Engineer: The surface our nanobody covers is a helix and a neighbouring strand, with nearby loops, on a bacterial HTH asnC-type domain-containing protein.

The target: MTLDRQDRIILEILQQDATLPVAEIAARANLSAPSCWRRIRQLREAGIIRRQVALLDAARVNLGVTVISSVTLRDKSVAGQKRFESFANERNEVQECLLLSGGRDYQLKVIVPTIKDYEHFLTSVLLDLPIVESAESNFVLREAKQTTALPLGLTSLGLQD

The starting binder: EVQLVESGGGVVQPGGSLRLSCAASGFLGRLLSQYWYRQAAGIERELIASITEGGSTDYVDSVKGRFTISRDNSENTMYLQMNSLRAEDTGLYYCTAKYLYKGEFSMRVKAYWGQGTLVTVSS

Predicted structure:
């Protein structure tokens, strides 16, 4: 699917506030409401808009501790990676699990209510022995920036309108 | 740094017994778990016994009832009592342990391994 300038404008608006009425999105993108509605539907059908969800304030829901953990596996094979990723995918505390290049294998972002809860999470890695050689975890002291908006301005998207 | 040293391997006849030791030294964190592995020639390392911080034990089926893992709380030493030894028990026996290290703004888990002790069961 080839995206044009109006598609980019729609996406930029939706990334900031997906609750806006279609008529308002259309006005900002210089489209009729029916045309805007059709474009949004096509963006969803193409999988460019994956899903729409509410974003919560973690502190207000008593998830006060965020941790970045760098994990090194002893078994770096595909089977070892699958076992570790299966573990991470089953844990709701794990918000991100990233396979990295370099000397560390994975980075996890974990959110829990308390430091004791994180210690329990970390020690549950015992179920995956001998797969984990080490895990080094640092508590996030402040989230200086957090965004879900993709930087569409860095792409050629919509340059040829 | 943590060092694990196995001892107690040797040559024994089928039906015999051996007791392996794994002594830990160095900068020890909080012990989470300890394990015995074995490796026969041409085979991957096999987990055979485990003991948790709380003392719960687990064994692979092939050694259940014959092997007993234990720990001396005061000496940082883990043991593997091996009874009714069989030819297929021949191999290098490794101990490993995971430790938790807590810092002011961090936590770290790290596994350490011994170099192994050879057990030979021959008639």

How do they meet?

Analyst: With each chain numbered sequentially, the binder's CDR3 pairs backbone to backbone with the target strand from E133 to F139. On the helix, binder M107 lies against Y118, E119 and L122, while binder R30 and K102 form salt bridges with E119. Every structure and effect here comes from computational prediction, not measurement.

Engineer: Can V109->A in CDR3 be regarded as beneficial for engaging the target?

Analyst: Yes, it is predicted to be, and it becomes the parent. Alanine keeps valine's contact with target L122 and backbone bond to A135, and also reaches L127, whose backbone now bonds to binder K98. The smaller side chain may let the loop settle closer.

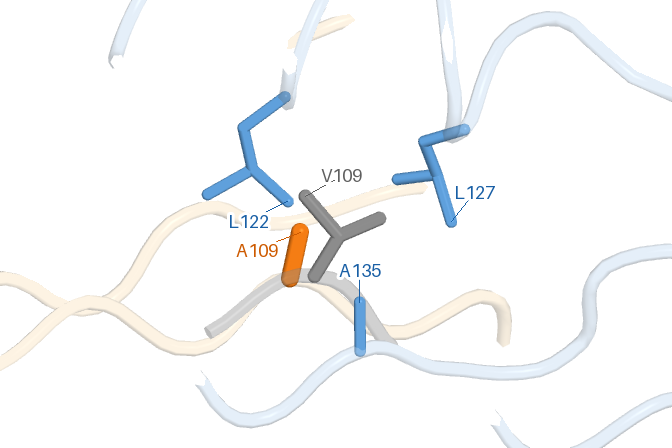
V109->A beside target L122, L127 and A135, with the old side chain gray, the new one orange and target residues blue. In every panel, a dashed line is a polar contact in that particular model; a bond that most other predictions lack is treated as absent in the text.

Engineer: Which direction does binding move with L100->D + K102->E + R108->H?

Analyst: Sharply downward in the prediction, with no reliable placement of the binder. In the parent, L100 touches target E119 and T123, K102 pairs with E119, and R108 rests on E136. Two new acids near E119 plausibly repel it.

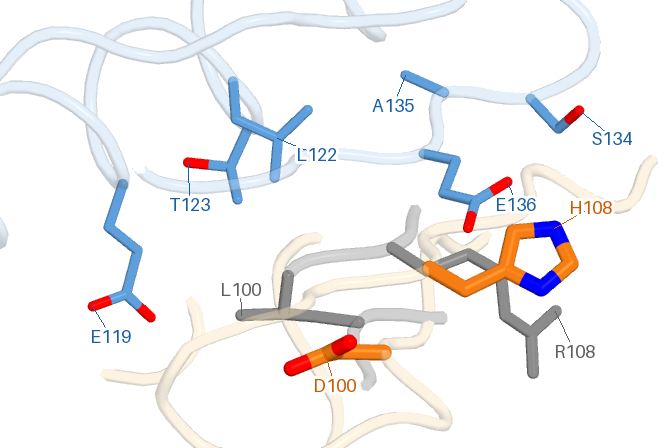
R108->H and L100->D near target E119, T123 and E136.

Engineer: Is L100->H + K102->I + M107->Y deleterious to binding?

Analyst: Yes, severely so as modelled, and the pose is uncertain. Isoleucine cannot keep the salt bridge to target E119, and two greasy side chains facing the helix become more polar rings. No single mutation can be blamed.

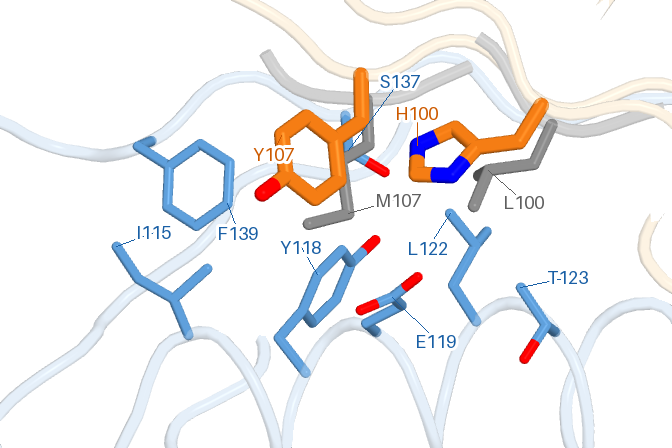
M107->Y and L100->H near target Y118, E119, L122 and T123.

Engineer: Does K98->V + L100->N + K110->F benefit engagement?

Analyst: No, it is predicted to be very detrimental, leaving no dependable complex. Valine cannot reproduce K98's hydrogen bond to the target's L127 backbone, which may matter, but the side chains touching target E119, T123 and S134 change too.

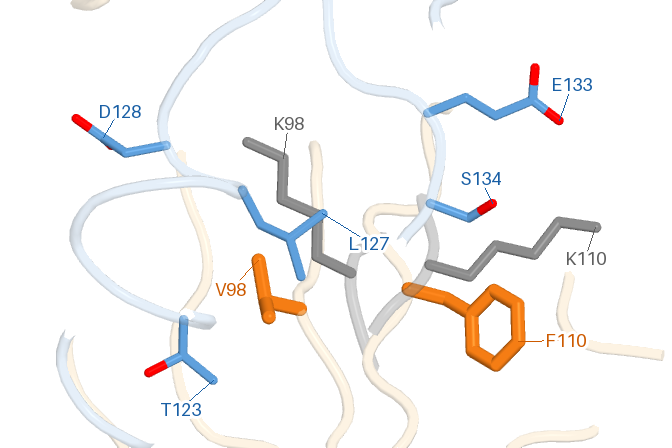
K98->V and K110->F near target L127, D128 and S134.

Engineer: Where does binding go with S33->N in CDR1?

Analyst: Nowhere; predicted binding stays about flat, so the parent stands. Serine has no steady partner, and asparagine only grazes target D128.

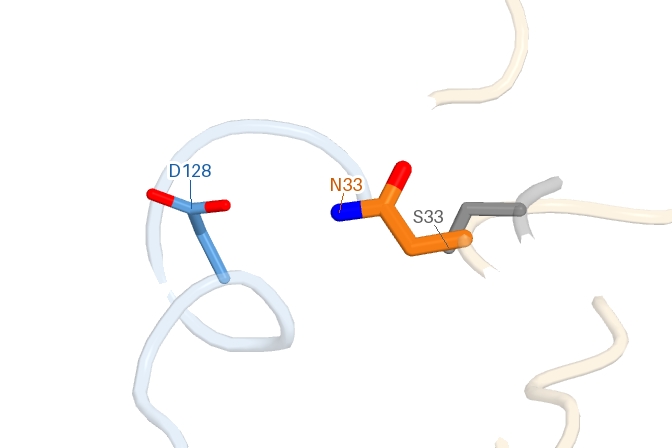
S33->N beside target D128.

Engineer: Does R30->H + M107->P + A111->T harm binding?

Analyst: Yes, the computed harm is large, and no trustworthy pose emerges. Proline lacks the amide hydrogen used in strand pairing, so it probably disrupts the backbone link to target S137. R30's salt bridge to target E119 and A111's pairing with E133 are also at stake.

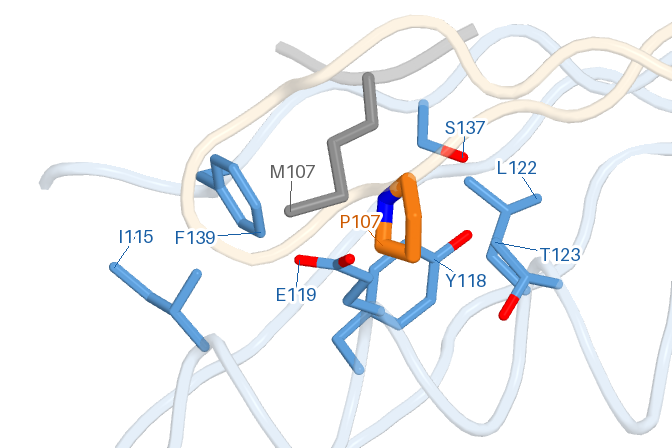
M107->P, laid onto the parent's pose, near target Y118, L122 and S137.

Engineer: Can K102->N + F105->M + A109->Q be called beneficial?

Analyst: No, it is expected to be strongly detrimental, with no convincing docking. Glutamine may crowd the space alanine occupies against target L122 and L127. The variant also gives up a charge facing target E119 and a ring lying on L141.

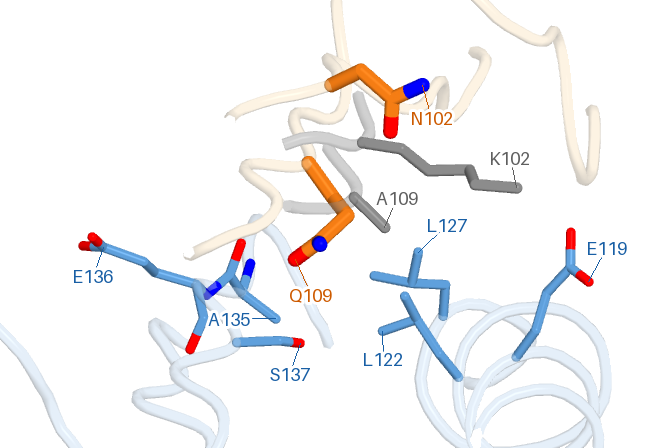
A109->Q and K102->N near target E119, L122 and L127.

Engineer: Which way does E104->L + M107->W + K110->D move binding?

Analyst: Upward, by prediction, making this the new parent. Tryptophan keeps methionine's contacts and adds target I115, apparently filling more of that largely hydrophobic patch. Binder position 104 still has no steady partner, and D110 merely brushes target E133 and S134, where lysine rested on S134. In CDR1, S33 gains a hydrogen bond to target D128 and Y35 meets P130, although binder L100 loses its helix contacts and F105 its backbone bond.

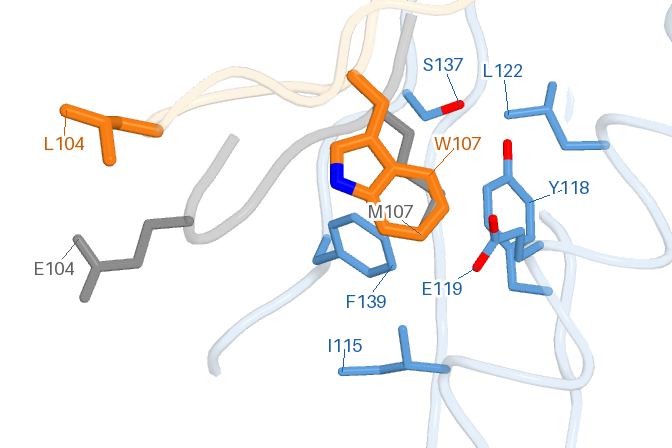
M107->W and E104->L, with target I115, Y118, L122 and F139.

Engineer: Is the reversal W107->M deleterious on its own?

Analyst: Yes, predicted binding falls. Methionine misses target I115 and Y118, and the CDR1 gains vanish, though binder L100 and F105 recover their contacts. This isolates tryptophan as a contributor to the previous gain.

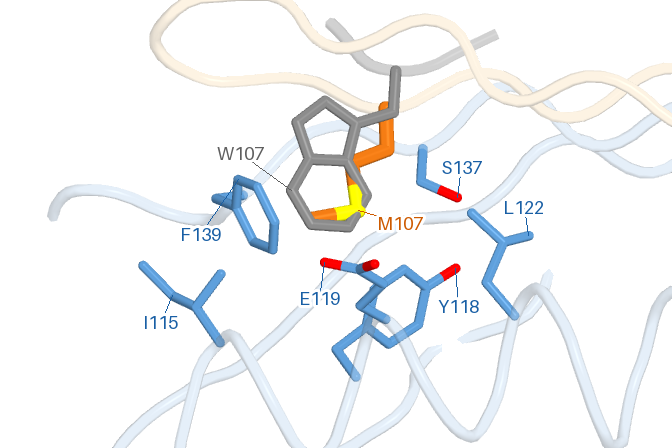
W107->M near target I115, Y118, L122 and F139.

Engineer: Is D110->W good for engagement?

Analyst: No, it is modelled as detrimental. Tryptophan leans on target S134, which aspartate only skims, but binder Y35 and L47 lose target P130, and L32 loses L127. Bulk here may tilt the binder away from that loop.

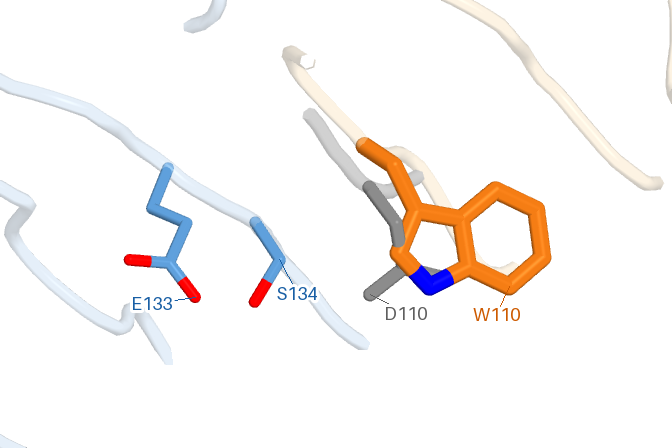
D110->W beside target E133 and S134.

Engineer: How does binding shift with Y35->M in CDR1?

Analyst: Downward, as computed. Tyrosine bonds to the target's D128 backbone and lies against P130, while methionine holds neither. Binder S33 and L47 also lose their hold on that loop, suggesting that the ring and hydroxyl anchor this edge.

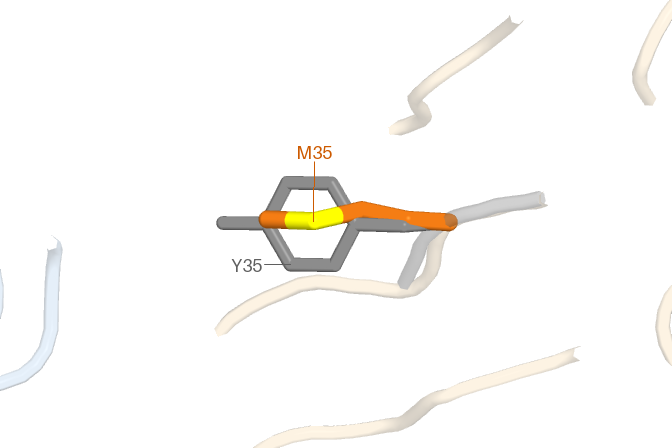
Y35->M, with the old binder laid onto the new pose and no target residue near enough to draw.

Engineer: Is S33->N + Y99->I + A111->S deleterious?

Analyst: No; it is predicted to be advantageous and becomes the parent. S111 keeps alanine's backbone pairing with target E133 and adds hydrogen bonds to that backbone and to target R74, which also bonds to binder framework residue Y37. N33 bonds to target D128 as serine did, and position 99 still makes no steady contact. The new hydroxyl is a plausible cause, but no variant isolates it.

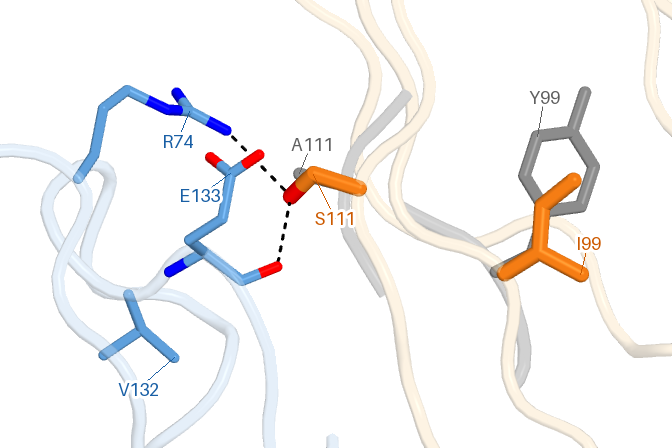
A111->S and Y99->I, with target R74, V132 and E133.

Engineer: Can K102->H be regarded as helpful?

Analyst: No, it is inconsequential in the prediction, so lysine stays. The salt bridge to target E119 becomes a hydrogen bond, suggesting that a polar partner suffices here.

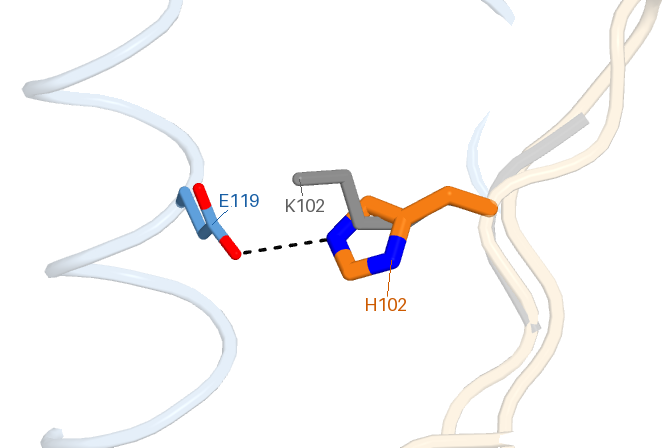
K102->H beside target E119.

Engineer: Which direction does S56->G + W107->M + D110->R take binding?

Analyst: Steeply downward, as modelled. Position 107 loses target I115, binder R108 loses a salt bridge to E136, and S111 its bond to R74. R110 settles on target S134, while position 56 in CDR2 has no steady contact either way. Losing tryptophan probably explains part of the drop.

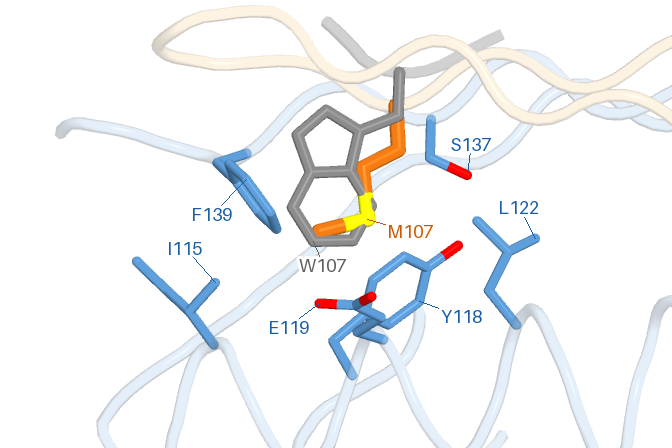
W107->M among target I115, Y118, E119 and F139.

Engineer: Is N33->T + Q34->T + W107->M damaging?

Analyst: Yes, binding is expected to weaken. T33 hardly reaches target D128, where asparagine made a hydrogen bond, and position 34 has no steady partner before or after. The contact with target I115 and the salt bridge to E136 disappear again, consistent with tryptophan helping to seat CDR3.

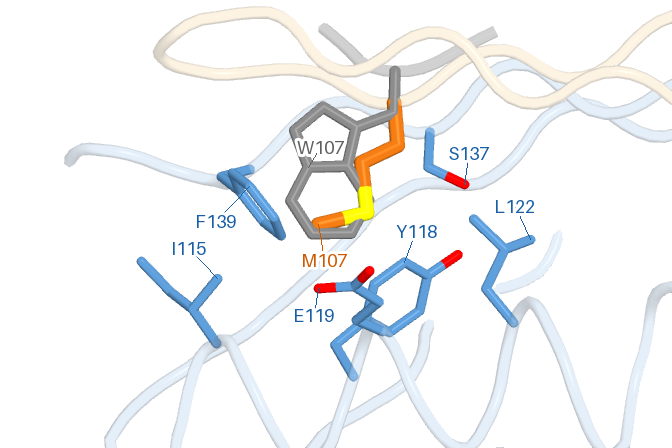
W107->M with target I115, L122, S137 and F139.

Engineer: Which design comes out best overall?

Analyst: The one carrying S33->N + Y99->I + E104->L + M107->W + V109->A + K110->D + A111->S. It is predicted to bind far better than the start, with a confidently modelled interface.

Its sequence: EVQLVESGGGVVQPGGSLRLSCAASGFLGRLLNQYWYRQAAGIERELIASITEGGSTDYVDSVKGRFTISRDNSENTMYLQMNSLRAEDTGLYYCTAKILYKGLFSWRADSYWGQGTLVTVSS

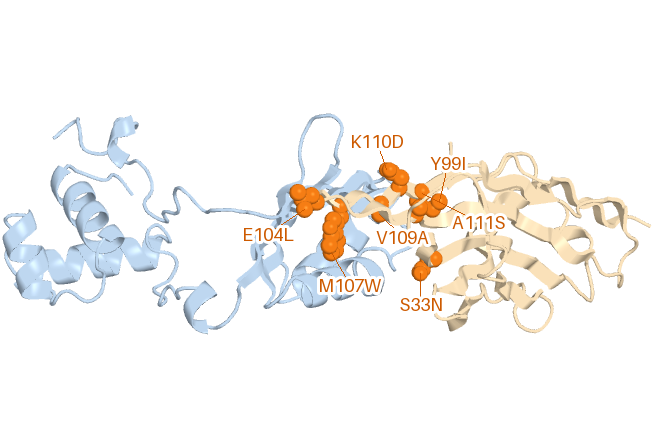
The whole final complex, target pale blue and binder pale orange, with side chains that differ from the start as orange spheres.

Engineer: What does this target want from a binder?

Analyst: The predictions favor a CDR3 whose positions 107, 109 and 111 pair with the backbone of target S137, A135 and E133. The clearest preferences are tryptophan at 107, spanning the patch from target I115 to F139, a small alanine at 109, and tyrosine at 35 against target P130. Less directly, they favor serine at 111 for target R74, lysine at 98 for the loop backbone around L127, a hydrogen-bonding residue at 33 for D128, and positive or polar partners at 30 and 102 for E119.

They disfavor tryptophan at binder position 110. Acids facing target E119, proline in the paired strand and a long side chain at binder 109 also look worth avoiding, though those warnings come only from combined mutations.